Mutating an antibody Fv against toxin CcdB

The target was the toxin CcdB from Gammaproteobacteria: MAQFNLYRNRNPRSQEDIPLLLDVQSELLDSLKTRMVIPLSRSQSLQGISRLTPKVTFDEIDYLLLTPQMAGISSRDLGEPVGSLAHLRGEIIAAIDLLITGI

The starting Fv, numbered sequentially along each chain, was: VH: EVQLVESGGGLIQPGGSLRLSCSASEFTSGRPPATWVRQAPGKGLEWVSIITFLGRTHYADSVKGRFSISRDDSRNTLYLQMNSLRAEDTAVYYCARDTQGIASWLGGPGFVIWGQGTMVTVSS VL: QSALTQPPSASGSPGQSVTISCTGTRSDVGDYNYVSWYQQHPGKAPKLIISEVSDRLSGVPARFSGSKSGNRASLTVSGLQTEDEADYYCSSHVGGGSQLVFGTGTKVTVL

Modelled complex:
Amino acid sequence: MAQFNLYRNRNPRSQEDIPLLLDVQSELLDSLKTRMVIPLSRSQSLQGISRLTPKVTFDEIDYLLLTPQMAGISSRDLGEPVGSLAHLRGEIIAAIDLLITGI
Amino acid sequence: EVQLVESGGGLIQPGGSLRLSCSASEFTSGRPPATWVRQAPGKGLEWVSIITFLGRTHYADSVKGRFSISRDDSRNTLYLQMNSLRAEDTAVYYCARDTQGIASWLGGPGFVIWGQGTMVTVSS
Amino acid sequence: QSALTQPPSASGSPGQSVTISCTGTRSDVGDYNYVSWYQQHPGKAPKLIISEVSDRLSGVPARFSGSKSGNRASLTVSGLQTEDEADYYCSSHVGGGSQLVFGTGTKVTVL
């Protein structure tokens, strides 16, 4: 498991709207039974792009990173990673910092 | 504990319209997926429509073009607009949704919260 | 959207086991683990008892179990009790998407 891996959302009731989950948990905490993830929304309008909810691109598709909807998920509910957003670490961490600290 | 209450059923002639409402007993945050399921007298369950977390809608082929699902988050209410009603639409209509607590895109185990149903009779 | 196929009825005496099948297509059942089971007593709304093929909901007795092989899911009630007399419906997601499909239903009678 690597920080900033992407996983498919396996919940059939939300996967149409939230196709991807971003793992933001440190590898130092891999022994925990849960992972902190941020949902990626596929919205055609992309309303609400901001420093808190930035646009991210994966596989040539744009998503909105819904940082305020971050949640813990059982590690057993994550399948195989489909990719990584490690190259966007700066923007992702800035969004998390804004959410948690206000800076 | 969240409870769902359907209303708006009744007797209507073929070709008529009704709007069903499904009210939650307590405010719930978020936008859990919600569905309408119907059951004709003495028959099984039939899925009718669903509205997803971000408001996308889907319909069974038997009602597509005639029924419209919608949601008013400020009133904590789900709707089913039923137009061009036919005799075969006669059923008890249930609303159901995914989560009992704070709504989340993670969802719960499935459609765990059901209303008591409201009867729609389409007859001349 | 074809319904999932279930036997119309099943019966057993108290303490016996009853198994209900739920058969669909590869795209609705075989390829995914989205089968759920609902119990419905007369005059009541359906109650979700098993999700994701085999996961019992909180408060559901351990005598209820689910499984799947290929395009067929099964609900087994071991140690049948009189309160288990009800209608049972399976459901799944059409093509693994947002749309639902229900089974034809099975009436379980406790003799």
């Amino acid at each position: 498991m690597a920080q900033f891996n992407l996983y498919r959302n396996r919940n059939p009731r939300s996967q149409e709207d939230i196709p991807l989950l971003l793992d933001v948990q440190s590898e130092l905490l891999d022994s925990l039974k849960t992972r902190m993830v941020i949902p990626l929304s596929r919205s055609q309008s992309l309303q609400g792009i901001s420093r808190l909810t930035p646009k991210v691109t994966f596989d040539e598709i744009d998503y909105l990173l819904l940082t305020p909807q971050m949640a813990g998920i059982s590690s057993r509910d994550l399948g195989e990673p489909v990719g990584s957003l490690a190259h966007l670490r700066g923007e992702i961490i800035a969004a998390i910092d804004l959410l948690i600290t206000g800076i | 504990e969240v409870q769902l209450v359907e209303s708006g059923g009744g007797l209507i002639q073929p070709g008529g319209s009704l709007r069903l409402s499904c009210s939650a007993s307590e405010f719930t945050s978020g936008r859990p997926p919600a569905t309408w399921v119907r059951q004709a007298p003495g028959k099984g369950l039939e899925w009718v429509s669903i509205i997803t977390f971000l408001g996308r809608t889907h319909y069974a082929d038997s009602v597509k073009g005639r029924f419209s699902i919608s949601r008013d988050d400020s009133r904590n209410t789900l709707y089913l607009q039923m137009n061009s009603l036919r005799a075969e639409d006669t059923a008890v209509y249930y609303c159901a949704r995914d989560t009992q607590g704070i709504a989340s895109w993670l969802g719960g185990p499935g459609f765990v919260i059901w209303g008591q149903g409201t009867m729609v009779t389409v007859s001349s | 959207q074809s319904a999932l196929t279930q036997p119309p009825s099943a019966s057993g005496s108290p303490g016996q086991s009853v198994t209900i099948s739920c058969t669909g297509t590869r795209s609705d059942v075989g390829d995914y683990n989205y089968v759920s089971w609902y119990q419905q007593h007369p005059g009541k709304a359906p109650k979700l008892i098993i999700s994701e093929v085999s996961d019992r909901l909180s408060g559901v007795p351990a005598r209820f179990s689910g499984s799947k092989s290929g395009n067929r899911a099964s609900l087994t009630v071991s140690g049948l009790q009189t309160e288990d007399e009800a209608d049972y419906y399976c459901s799944s997601h059409v093509g693994g998407g947002s749309q639902l499909v229900f089974g034809t239903g099975t009436k379980v009678t406790v003799l």

All structures and binding outcomes here were computed predictions, not measurements.

The first mutant was heavy L106->F/F111->Y, with the starting Fv as the reference. In CDR-H3, L106 had packed against target A71 and I73, and F111 against target R13. The pair made no appreciable difference to predicted binding, so the reference stayed. Heavy F106 reached target N9, L21, I73 and D77, while Y111 remained against target R13, suggesting room for these larger side chains but little net benefit.

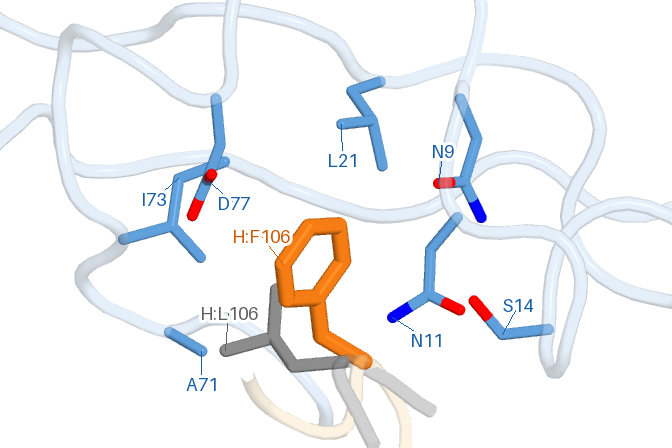
Heavy L106->F with target N9, L21, A71, I73 and D77, showing the old side chain in gray, the new one in orange and target residues in blue. Throughout, dashed lines are the polar contacts of just the one model drawn; the text goes by what most predictions agree on, which may be fewer bonds.

Heavy P33->I/L54->V with light Y34->E altered residues lying against target R13, D17 and P12, respectively. The tyrosine had also hydrogen-bonded to target Q15 and the R10 backbone. With these in place, predicted binding was far weaker than for the reference. No reliable pose emerged, though losing the ring against target P12 may have contributed.

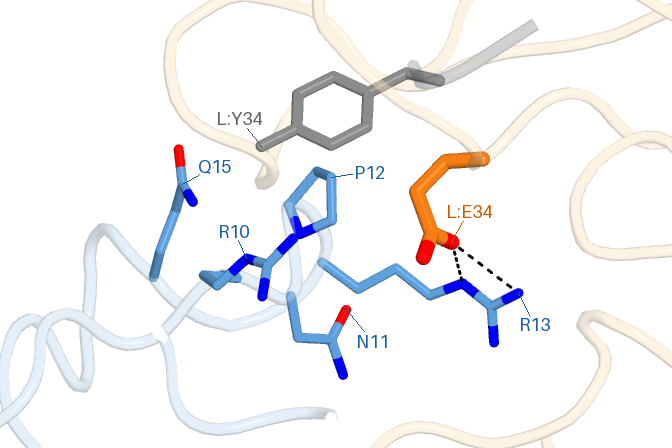
Light Y34->E with target R10, P12 and Q15.

Heavy D98->N/L106->F/F111->L revisited position 106 and changed two partners of target R13: D98 had formed a salt bridge with it, and F111 had rested against it. Once these were introduced, the modelled interaction weakened. The pose was uncertain, but F106 had been tolerated earlier, so suspicion fell on the charge and ring lost beside target R13.

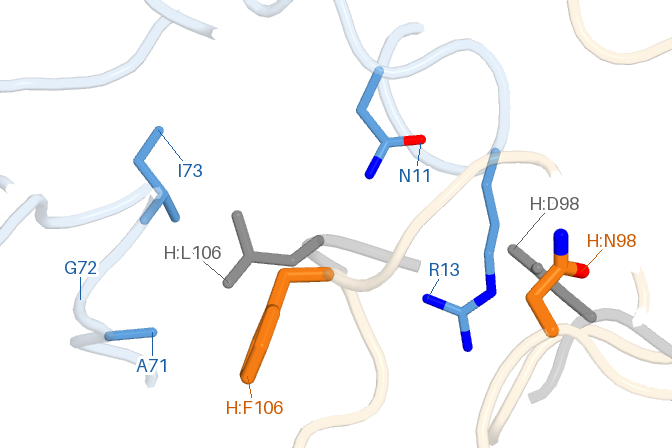
Heavy D98->N/L106->F with target N11, R13, A71 and I73.

Heavy W105->Q with light H93->A replaced a tryptophan covering target L21, V37 and P39 and a histidine touching target P12. These mutations were predicted to make the Fv bind far worse. The complex could not be placed with confidence; plausibly, glutamine and alanine covered these nonpolar surfaces poorly.

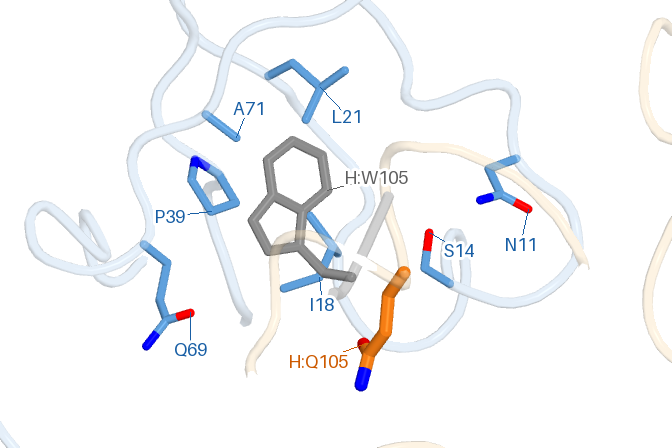
Heavy W105->Q with target I18, L21, P39 and Q69.

Heavy F111->D came with light G97->V/S98->K. F111 had contacted target R13, G97 had grazed target P12, and S98 had hydrogen-bonded to target E16. Computed binding was far weaker than for the reference, with no dependable pose. The new charges looked complementary to the target, but lost packing or crowding in CDR-L3 may have mattered more.

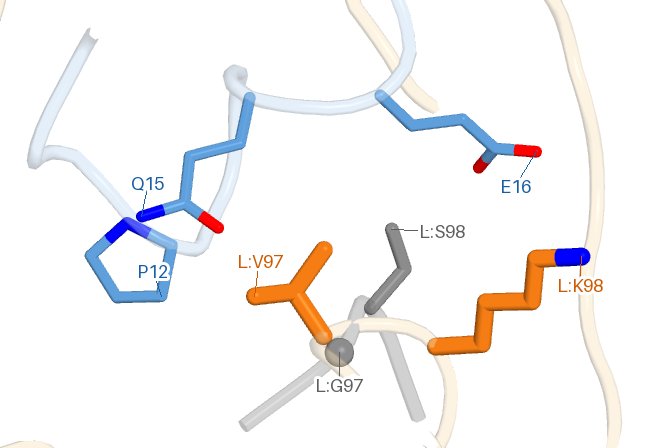
Light G97->V/S98->K with target P12, Q15 and E16.

Heavy R56->Y/P109->V was combined with light Y34->H. In CDR-H2, R56 had formed a salt bridge with target D17 and a hydrogen bond to the target R42 backbone. P109 had only brushed target R13, while Y34 had engaged target R10, P12 and Q15. After these changes, the predicted interaction weakened. Heavy Y56 and light H34 still packed against the target but lacked the polar bonds, a likely cost despite a new salt bridge from light E52 to target R13.

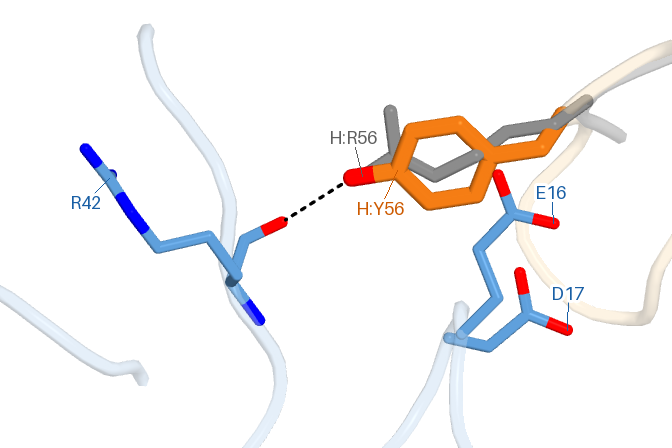
Heavy R56->Y with target E16, D17 and R42.

Heavy R56->N with light V29->I/G96->N changed the same arginine, a valine without steady target contact, and a glycine skimming target P12 and Q15. The combination made predicted binding worse. Heavy N56 hydrogen-bonded to target D17 and light N96 to target Q15. These bonds may not have repaid the lost salt bridge here, or isoleucine may have disturbed CDR-L1.

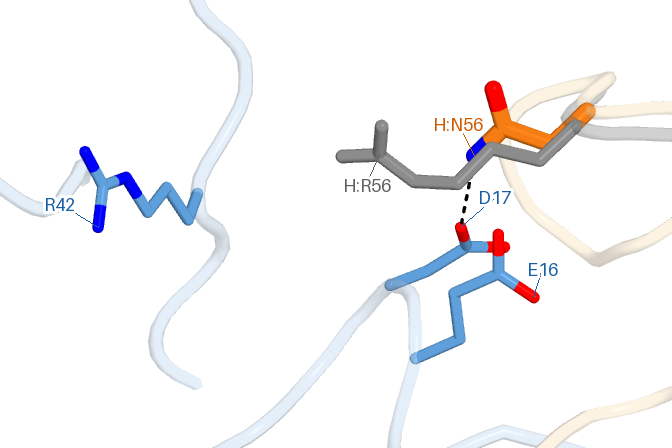
Heavy R56->N with target E16, D17 and R42.

In heavy L54->F/A103->E/W105->Y, L54 had lain against target D17, A103 had lacked a steady contact, and W105 had covered target L21, V37 and P39. With these in place, predicted binding was stronger, and this mutant became the reference. Heavy F54 extended to target I18 and L66, while E103 only grazed target Q69. Heavy Y105 packed against target I18, L21, P39, Q69 and A71 and added a backbone hydrogen bond to target N11. Broader aromatic packing probably helped, though no mutation was tested alone.

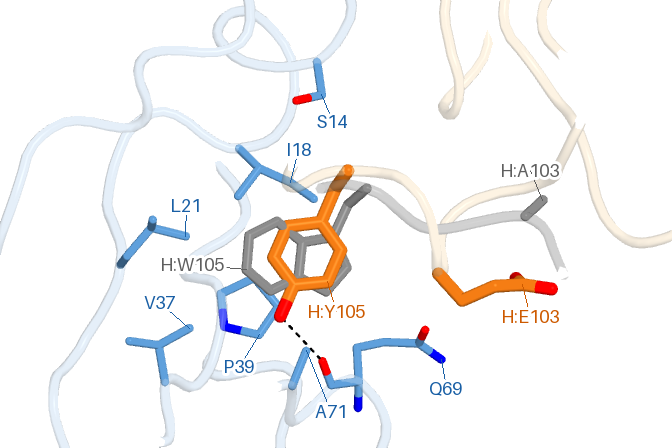
Heavy A103->E/W105->Y with target I18, L21, V37, P39 and Q69.

Heavy L106->R/G108->P came with light G97->N. L106 had been nestled against target L21, V37 and I73, the G108 backbone had bonded to target R13, and G97 had brushed target P12. Once these were introduced, the modelled interaction weakened sharply, leaving no trustworthy pose. A charge on a hydrophobic patch and a proline constraining the backbone were both plausible causes.

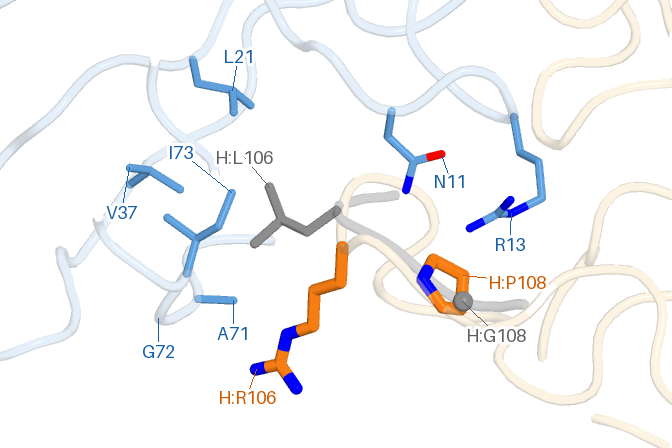
Heavy L106->R/G108->P with target R13, L21, V37 and I73.

Heavy T52->D/E103->D replaced a hydrogen-bond partner of target D17 and a marginal neighbor of target Q69. The pair was predicted to make the Fv bind far worse. Although the geometry was unresolved, repulsion between heavy D52 and target D17 seemed likely.

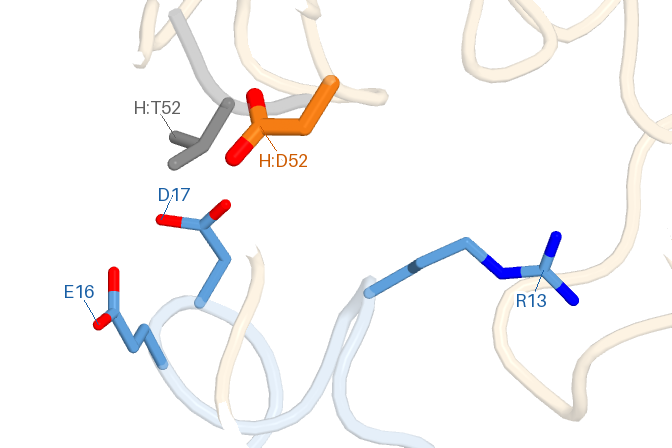
Heavy T52->D with target R13, E16 and D17.

Heavy R56->D/P109->K changed the arginine paired with target D17 and the proline at the fringe of target R13. With both in place, computed binding was far weaker than for the reference. No convincing pose formed, perhaps because each new side chain faced a like charge on the target.

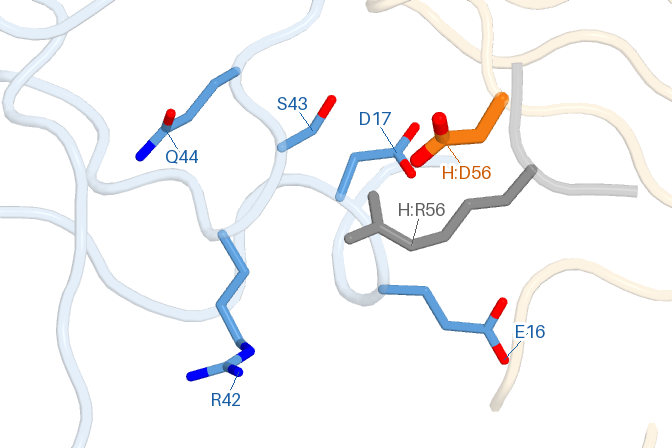
Heavy R56->D with target E16, D17 and R42.

In heavy F54->L/G107->A, F54 had packed against target D17, I18 and L66, and G107 had lightly touched target N11 and R13. Following these mutations, the predicted interaction weakened. Heavy L54 kept only target D17, and A107 met target D77. This supported a role for the ring, although alanine could also have shifted CDR-H3.

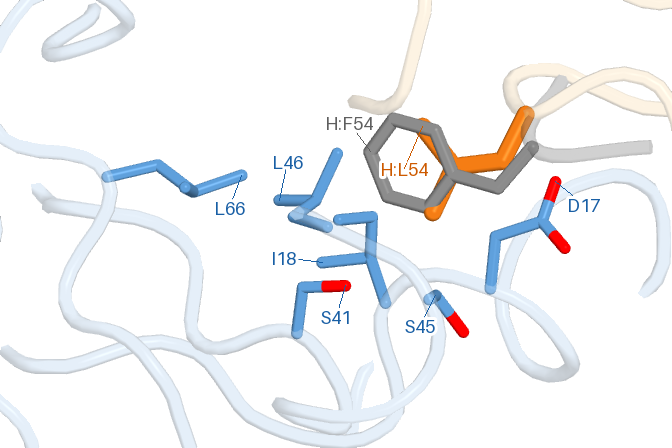
Heavy F54->L with target D17, I18 and L66.

Heavy P33->F/L106->V with light H93->K altered residues resting on target R13, the target patch around L21, and target P12, respectively. Together they made predicted binding far worse. Without a credible pose the cause stayed open: phenylalanine may have crowded target R13, lysine may have repelled it, or valine may have been too short.

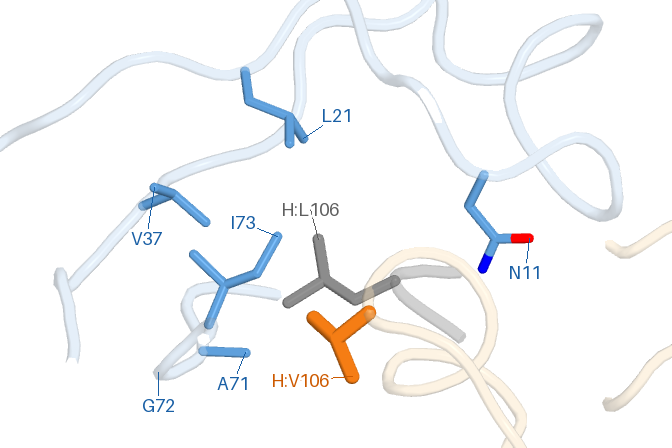
Heavy L106->V with target L21, V37 and I73.

Heavy R56->N was next joined by light H93->Y/G96->N. R56 had engaged target E16, D17 and R42, H93 had touched target P12, and the G96 backbone had bonded to target Q15. With these in place, modelled binding was stronger, and the mutant became the reference. Heavy N56 hydrogen-bonded to target D17, light Y93 spanned target P12 and R13, and light N96 barely reached target Q15. Target R13 gained bonds to heavy S104 while losing contacts with heavy P33, G108 and F111. Both asparagines had appeared in a losing mutant, which pointed to the tyrosine, but the backgrounds differed too much to isolate it.

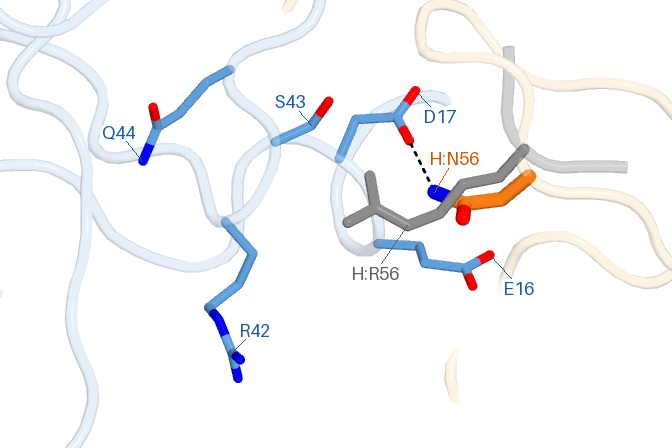
Heavy R56->N with target E16, D17, R42, S43 and Q44.

Heavy Q100->E with light D55->K changed a glutamine grazing target R13 and a CDR-L2 aspartate with no steady target contact. Once they were introduced, the predicted interaction strengthened, and both were carried into the reference. Heavy E100 bonded to target R13 through its backbone, and light Y32 gained a hydrogen bond to target Q15. Light K55 still made no steady contact, so the contacts did not explain what the charges contributed.

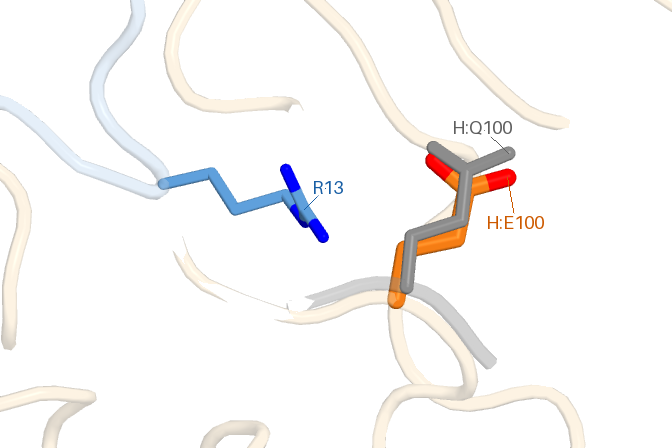
Heavy Q100->E with target R13.

In heavy F54->W/N56->G, F54 had covered target D17 and I18, while N56 had touched target E16 and hydrogen-bonded to target D17. The pair was predicted to make the Fv bind far worse. Heavy W54 gained a hydrogen bond to target S41 but left target I18, and G56 scarcely touched target E16. The lost packing and polar contacts probably outweighed the new bond.

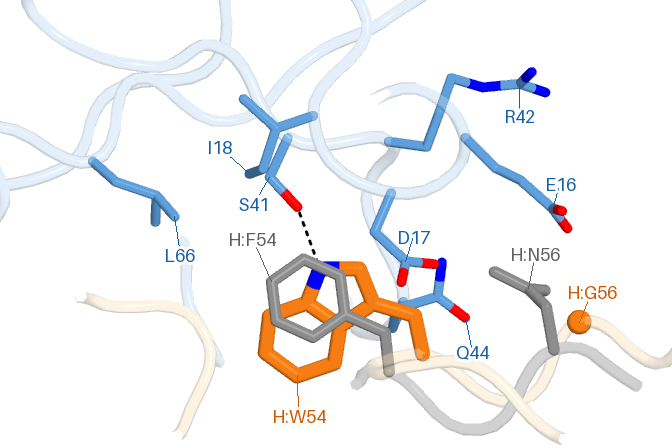
Heavy F54->W/N56->G with target E16, D17, I18 and S41.

The best design carried heavy L54->F/R56->N/Q100->E/A103->E/W105->Y and light D55->K/H93->Y/G96->N. It had a confidently modelled interface and was predicted to bind far better than the start.

Its sequence was: VH: EVQLVESGGGLIQPGGSLRLSCSASEFTSGRPPATWVRQAPGKGLEWVSIITFFGNTHYADSVKGRFSISRDDSRNTLYLQMNSLRAEDTAVYYCARDTEGIESYLGGPGFVIWGQGTMVTVSS VL: QSALTQPPSASGSPGQSVTISCTGTRSDVGDYNYVSWYQQHPGKAPKLIISEVSKRLSGVPARFSGSKSGNRASLTVSGLQTEDEADYYCSSYVGNGSQLVFGTGTKVTVL

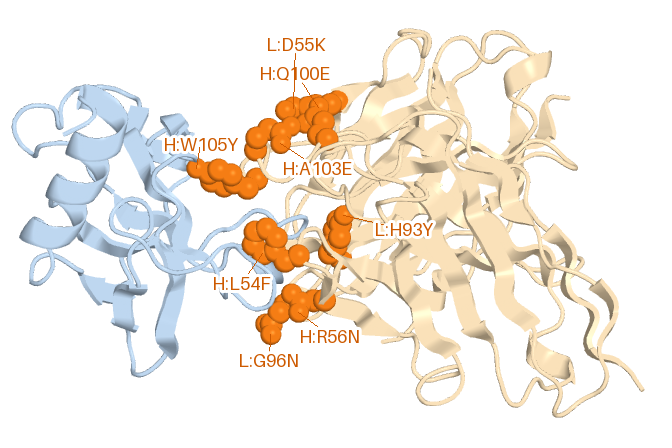
The whole final complex, with the target pale blue, the binder pale orange and side chains that differ from the start as orange spheres.

Overall, the predictions favored a binder that gripped the target stretch from N11 to I18 and covered the neighboring hydrophobic surface. Although mutations always came in groups, the pattern suggested aromatics at heavy 54 and 105, specifically F and Y, around target I18, L21 and P39, with a sizeable nonpolar residue at heavy 106 against target L21 and I73. Target P12 suited tyrosines at light 32, 34 and 93, and target R13 suited acidic heavy D98 plus backbone bonds from CDR-H3. Target E16 and D17 suited hydrogen-bond donors at heavy 52, 56 and 58 and light 98, with no salt bridge required. The predictions disfavored mutants that put acids at heavy 52 or 56, glycine at heavy 56, charge at heavy 106 or proline at heavy 108, or that stripped the rings from heavy 105 or light 34 and 93.